The target was the IrrE N-terminal-like domain-containing protein from Amycolatopsis.

Target sequence: MAFGASRRELRRRCDELIETLPIRPGFEVTAFLEELGAQRKTPLALWRMNATGATPSGMLVTTEAMDYLFVVRGTPWAHVLHIVAHELGHLLLGHKCSRSVHASGDRRQPWGEVEAEEFAYRFAARVRLVERRHRMRGSCHEVLAAFGSRNHGYQYGV

Starting minibinder sequence: SPKIIIYFYNPSGGQSKRFYLIPEALKGDPNARKELKYVIDILENNQFDKEKIEKLLELLIKILKQ

Computed backbone of the complex, before any changes:
């Protein structure tokens, strides 16, 4: 499969999966993970861990009874969101038995890491879309403003 | 045998790793055993709610000892 066609299929699959997720206005990661765990019938919870030595920024441990998502305490909200979305990408896209290494300085990423990053990007975009739509329920002008920033002059003059 | 998958994320350090911790795979993969010890150390050095973390720790230690 050509790279461009493979990437389009990946985007479509990510969007289909993300549409099934309980992403709600006022997005809060702990509540989201609790609801997702209930939907999947495997409890899923966020745990905070202390950074000691070579502690990773995030860690997902899946078991038959429960899934554990660990993030270093003090991590900024946007980064927590990215870590959570990245690890969920691995979980939900069904990434199977293989060792994947994303080493510092590595210019190539295994395809599974490419898929997880695409999922994370689109997940965050969906969170932002849901938040913007909630704030815009009383006004349609804010949708036009988002498009206008890209095409502002063209929209009015031409 | 229990099937456990561990994903690490470290964007500043540059490594993201994934392991299946099936007892059969552990016997053939000394790096997987090393990573399992590393996870156990992380969990033991954090003072989590003992009830839920203790069950995970017991499982991981049992797998390591096989």
């Amino acid at each position: 499969m050509a790279f461009g066609a493979s990437r389009r299929e990946l985007r479509r699959r990510c969007d289909e999966l993300i549409e099934t997720l309980p992403i709600r206005p006022g997005f809060e990661v702990t509540a989201f993970l609790e609801e997702l765990g209930a939907q999947r019938k495997t409890p899923l919870a966020l745990w905070r861990m202390n950074a000691t030595g070579a502690t990773p920024s995030g860690m997902l441990v899946t078991t038959e009874a429960m899934d554990y998502l660990f993030v270093v305490r003090g991590t900024p909200w946007a980064h927590v969101l990215h870590i959570v979305a990245h690890e969920l990408g691995h979980l939900l896209l069904g990434h199977k038995c293989s060792r994947s290494v994303h080493a510092s300085g590595d210019r190539r990423q295994p395809w599974g890491e490419v898929e997880a990053e695409e999922f994370a990007y689109r997940f965050a975009a969906r969170v932002r879309l849901v938040e913007r739509r909630h704030r815009m329920r009383g006004s349609c002008h804010e949708v036009l403003a988002a498009f206008g920033s890209r095409n502002h002059g063209y929209q009015y003059g031409v | 045998s229990p099937k456990i998958i561990i994903y690490f994320y470290n964007p500043s350090g540059g490594q993201s790793k994934r392991f299946y911790l099936i007892p059969e795979a552990l016997k053939g993969d000394p790096n997987a055993r090393k990573e399992l010890k590393y996870v156990i150390d992380i969990l033991e050095n954090n003072q989590f709610d003992k009830e839920k973390i203790e069950k995970l720790l017991e499982l991981l230690i049992k797998i390591l000892k096989q």

All structures and binding effects described here were predicted by computation, and none is an experimental result.

The binder changes F8→D + I53→L were predicted to be harmful relative to the starting design. F8, in the first strand, had rested against target P56 and M59, whereas aspartate reached only P56 and the pose shifted. In the second helix, L53 kept isoleucine's contacts with target W47, Y68 and F70. A charge on a hydrophobic patch was the likelier cause.

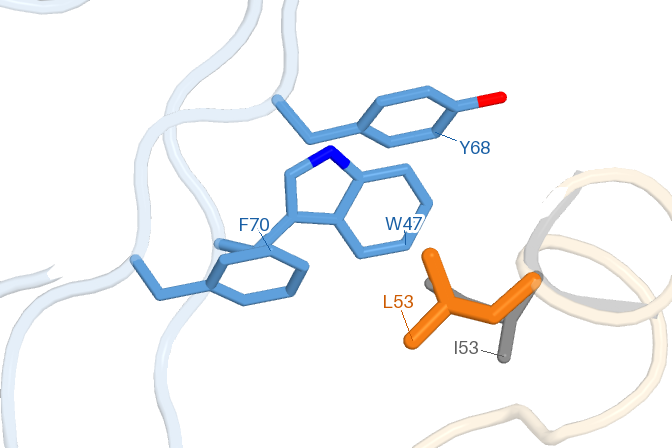
I53→L is shown with target W47, Y68 and F70, with the old side chain gray, the new one orange and target residues blue. Only one of the repeated predictions is pictured each time, with dashes for its possible hydrogen bonds; the discussion ignores those that don't recur across predictions.

Y38→F + L56→I came out behind the starting design in the prediction. Removing the hydroxyl of Y38, in the first helix, cost a hydrogen bond to the backbone of target A54. In the second helix, the β-branched I56 kept target Y68 but exchanged F70 for V61. Either change could have been responsible.

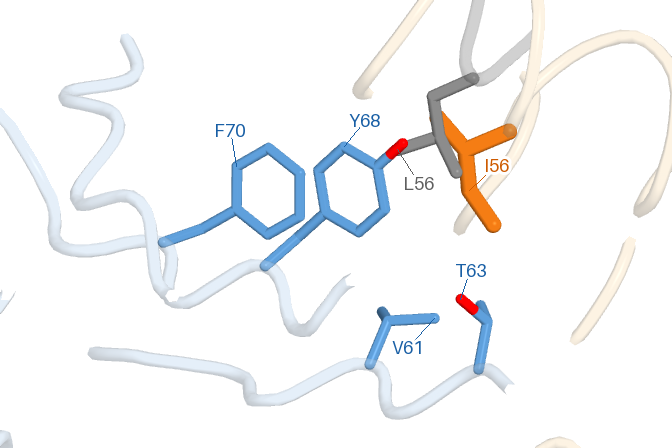
L56→I is shown with target V61, T63, Y68 and F70.

F19→S + K52→Y + L56→F gave a much poorer predicted binder than the start. Second-strand residue 19 lost only a marginal contact, and Y52 added a hydrogen bond to target W47 and contacts with M66 and Y68. F56, however, met target V61 in place of Y68 and F70, suggesting that the ring fitted poorly in leucine's space.

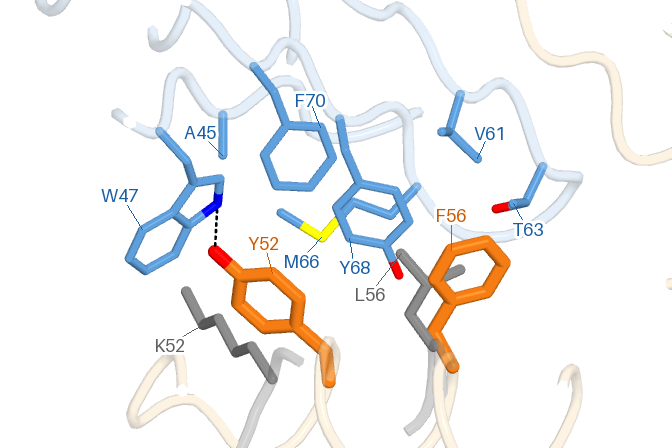
K52→Y and L56→F are shown with target W47, V61, M66, Y68 and F70.

D29→E + N31→R left predicted binding about the same. The loop residue D29 gave up a salt bridge to target R99, and glutamate merely grazed H102. R31, in the first helix, brushed target A103 and S104. These peripheral contacts apparently mattered little, and the starting design remained the current lead.

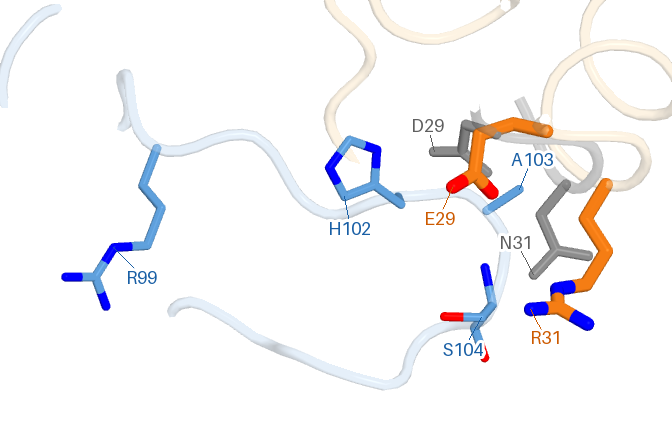
D29→E and N31→R are shown with target R99, H102, A103 and S104.

R18→I + K50→Q came out ahead in the prediction and became the current lead. Second-strand residue 18 made only glancing contacts before and after, but the loop residue Q50 lay against target W47, which lysine had not steadily reached. Nearby, binder K52 gained contact with target M66 and a backbone hydrogen bond to Y68. A closer fit around W47 may have helped, although neither change was tested alone.

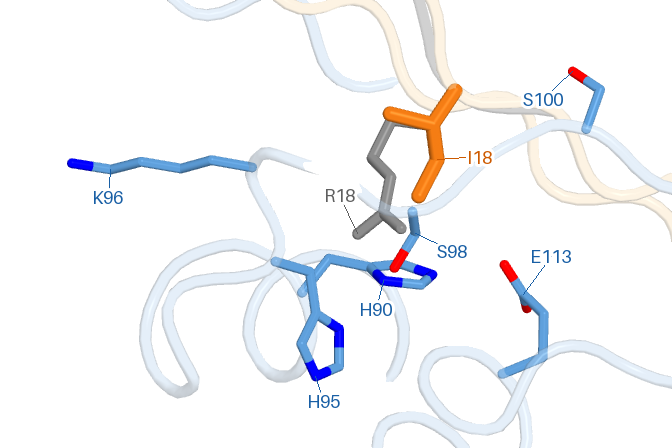
R18→I is shown with target H90, H95, K96 and E113.

I5→D + F19→T + I53→V was predicted to be harmless but offered no gain over the current lead. First-strand D5 retained the backbone pairing with target T62, which needs no particular side chain, and touched C97 instead of K96. T19 barely reached the target. The smaller V53 kept target W47 but lost Y68 and F70, perhaps offset by new contacts from binder Y7, Y20 and L56.

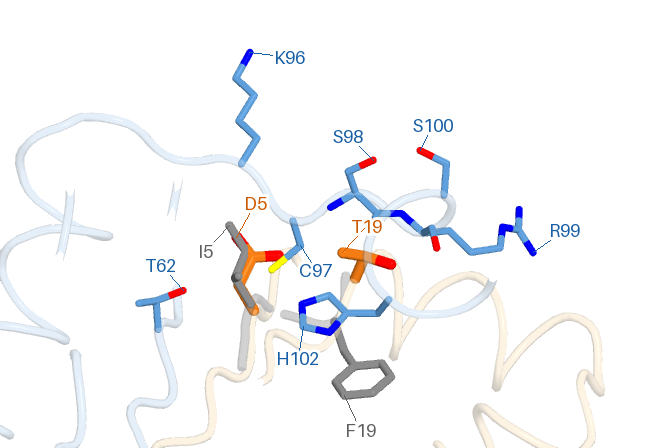
I5→D and F19→T are shown with target T62, K96, C97 and S98.

With I5→M + Y7→W, the candidate drew level with the current lead in the prediction. M5 reproduced isoleucine's contacts. W7 kept the strand pairing with target L60 and covered L60 and H90, trading tyrosine's hydrogen bond to the H95 backbone for packing against that residue. Either aromatic ring seemed to suit the site.

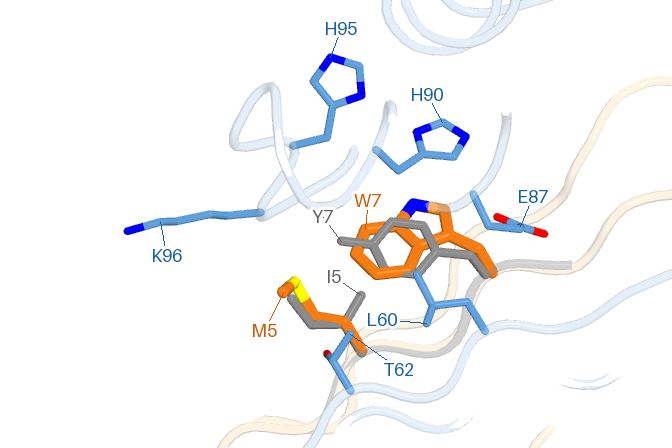
I5→M and Y7→W are shown with target L60, T62, H90, H95 and K96.

Q15→Y + F19→Y + Y38→Q made little predicted difference. Y15 reached from a loop to target Q109, while residue 19 still had no stable partner. Q38 lost the ring's packing against target A54 and P56 but preserved the hydrogen bond to the A54 backbone. Set beside Y38→F, this hinted that the hydrogen bond mattered more than the ring.

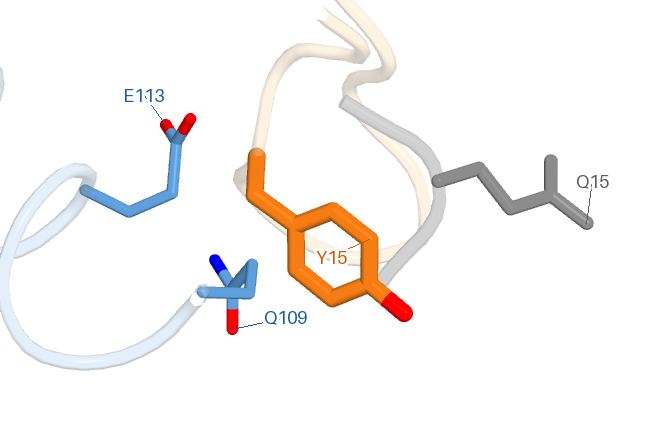
Q15→Y is shown with target Q109 and E113, with the old binder superimposed on the new pose.

F8→N + L56→M fell far behind the current lead in the prediction. M56 kept leucine's contacts with target Y68 and F70, but N8, like aspartate earlier, lost target M59. Binder F48 again lost target W47 as well. The repetition suggested that position 8 needed a hydrophobic side chain, although a cost from M56 could not be excluded.

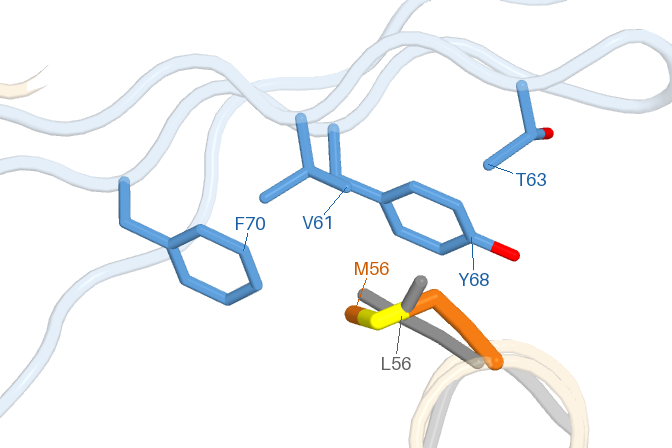
L56→M is shown with target V61, T63, Y68 and F70.

For F8→L + Y9→Q + L43→M, the prediction was essentially unchanged. L8 held both target P56 and M59, consistent with a need for nonpolar bulk rather than aromaticity. Q9 kept the strand pairing with target S57 and G58 but lost H79, H82 and I83, and first-helix M43 no longer reached target F70. New contacts from the binder loop after residue 9 may have compensated.

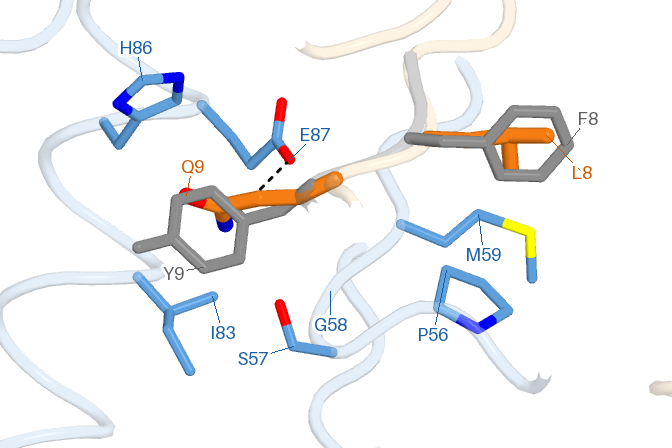
F8→L and Y9→Q are shown with target P56, S57, G58, M59, I83 and H86.

Q15→K + I61→T + K65→N produced a better predicted binder and was carried forward as the current lead. The changed residues' own contacts did not explain this: second-helix positions 61 and 65 had no stable partners before or after, and K15 approached the like-charged target R108. However, the binder's second strand formed new backbone hydrogen bonds, from I18 to target R107 and from Y20 to target G105. This added pairing plausibly supplied the gain.

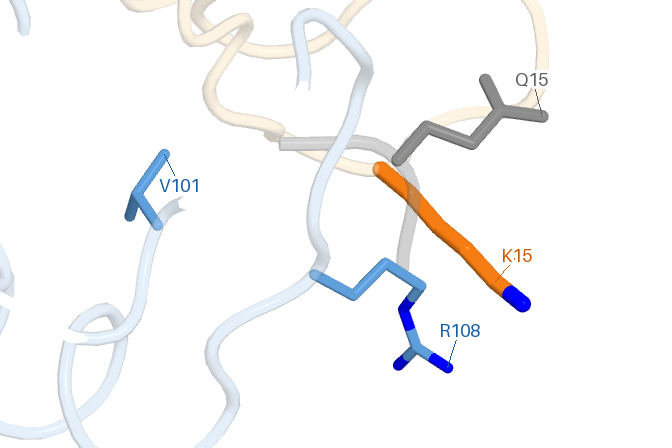
Q15→K is shown with target V101 and R108.

Y20→K + I53→M was predicted to be very harmful. Y20 had lain against target V101 and R107 and hydrogen-bonded to G105 and Q109, whereas lysine only skimmed C97. The pairing of binder I18 with target R107 also disappeared. Because M53 kept all of isoleucine's partners, the likelier cause was replacing an anchoring ring with a positive charge near an arginine.

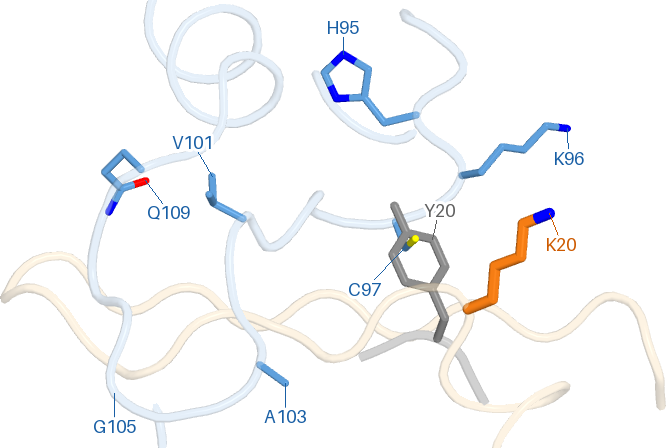
Y20→K is shown with target C97, V101, G105 and Q109.

I6→V + Y20→K was a poorer predicted binder than the current lead. First-strand V6 still touched target M59 and V61, but K20 again abandoned tyrosine's partners, this time for target S98. Binder I18 lost its pairing, and binder K17 lost its salt bridge to target D106. This reinforced the inference that Y20 held the second strand in place.

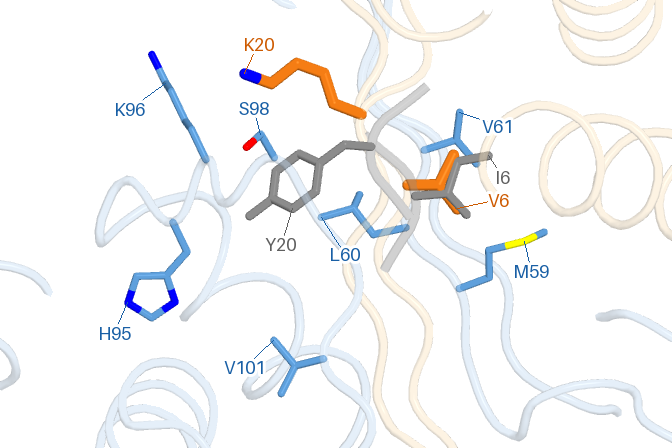
I6→V and Y20→K are shown with target M59, V61, S98 and V101.

The prediction put I5→L + P11→L + A25→S behind the current lead. L5 stayed paired with target T62 but lost K96. In the binder's loops, L11 gained target S57, H79 and I83, which proline had not engaged, while the more polar S25 lost alanine's contact with target A103. Binder K17 also parted from target D106, so loosening along this edge may have outweighed the new packing.

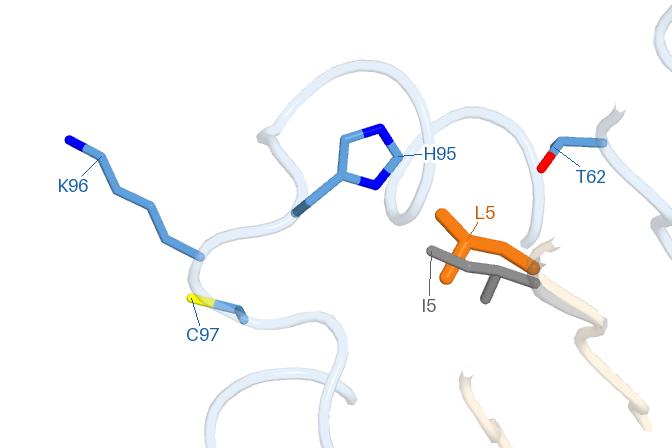
I5→L is shown with target T62, H95, K96 and C97.

I5→T + L57→T was predicted to be harmful. T5 kept its hydrogen bonds to target T62 but lost K96, and second-helix residue 57 had no stable partner in either form. Binder K17 and I18 lost their links to target D106 and R107. That loss could account for the result, but the local contacts did not show why it occurred.

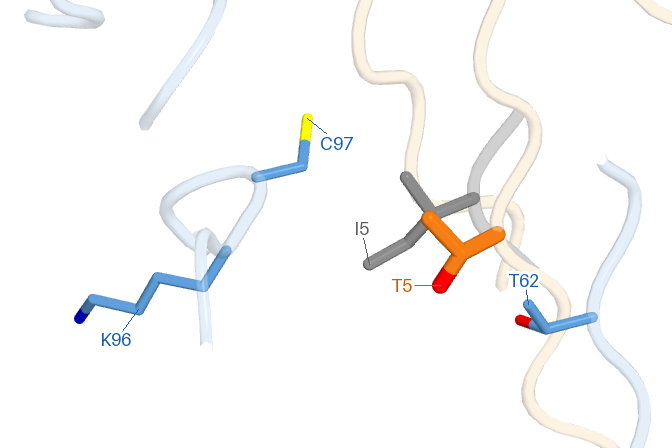
I5→T is shown with target T62, K96 and C97.

I53→M + L57→T came out even with the current lead in the prediction. M53 maintained contact with target W47, Y68 and F70, T57 stayed clear of the target, and binder Q50 lost a hydrogen bond to W47. Tolerance of this pair pointed to Y20→K and I5→T as the costly changes in the earlier candidates containing M53 or T57. Position 5 had accepted aspartate and methionine before the second strand paired, so its preferences may have depended on that arrangement.

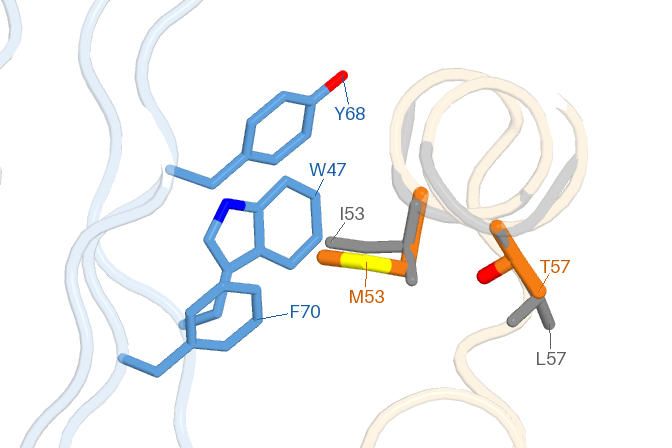
I53→M and L57→T are shown with target W47, Y68 and F70.

The best design overall carried Q15→K + R18→I + K50→Q + I61→T + K65→N. It was a much better predicted binder than the start, with a confidently modelled interface.

Final sequence: SPKIIIYFYNPSGGKSKIFYLIPEALKGDPNARKELKYVIDILENNQFDQEKIEKLLELLTKILNQ

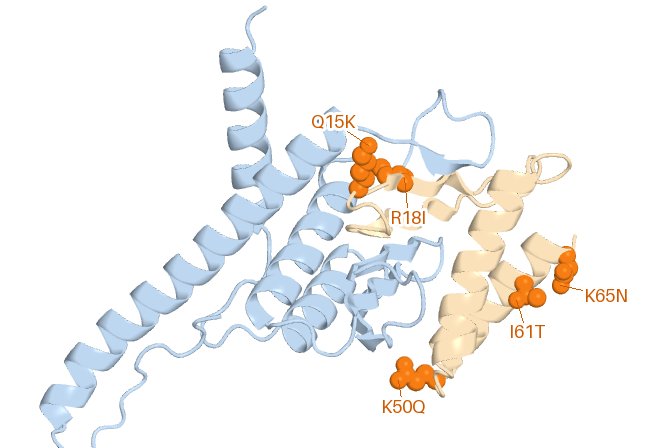
The final complex is shown with the target pale blue, the binder pale orange and side chains that differ from the start as orange spheres.

The predictions favored a binder that paired with two target strands. Binder residues 5–9 ran along target S57–T62, with a hydrophobic side chain at position 8 over P56 and M59, an aromatic one at position 7 against L60 and H90, and isoleucine retained at position 5. The second strand joined target G105–R107, apparently anchored by binder Y20 and supported by the salt bridge from binder K17 to target D106.

On the helical side, the favored designs had a hydrogen-bond donor at position 38 for the target A54 backbone. They covered target W47, Y68 and F70 with binder F48, a nonpolar residue at 53 and leucine at 56, with Q50 also against W47. Binder positions 9, 19 and 29 appeared more permissive, at least before the second strand paired. The predictions disfavored small polar residues at 8, lysine at 20 and changes that detached the second strand, and every candidate that replaced L56 fell behind. Most of these preferences remained inferences, because no change was tested alone.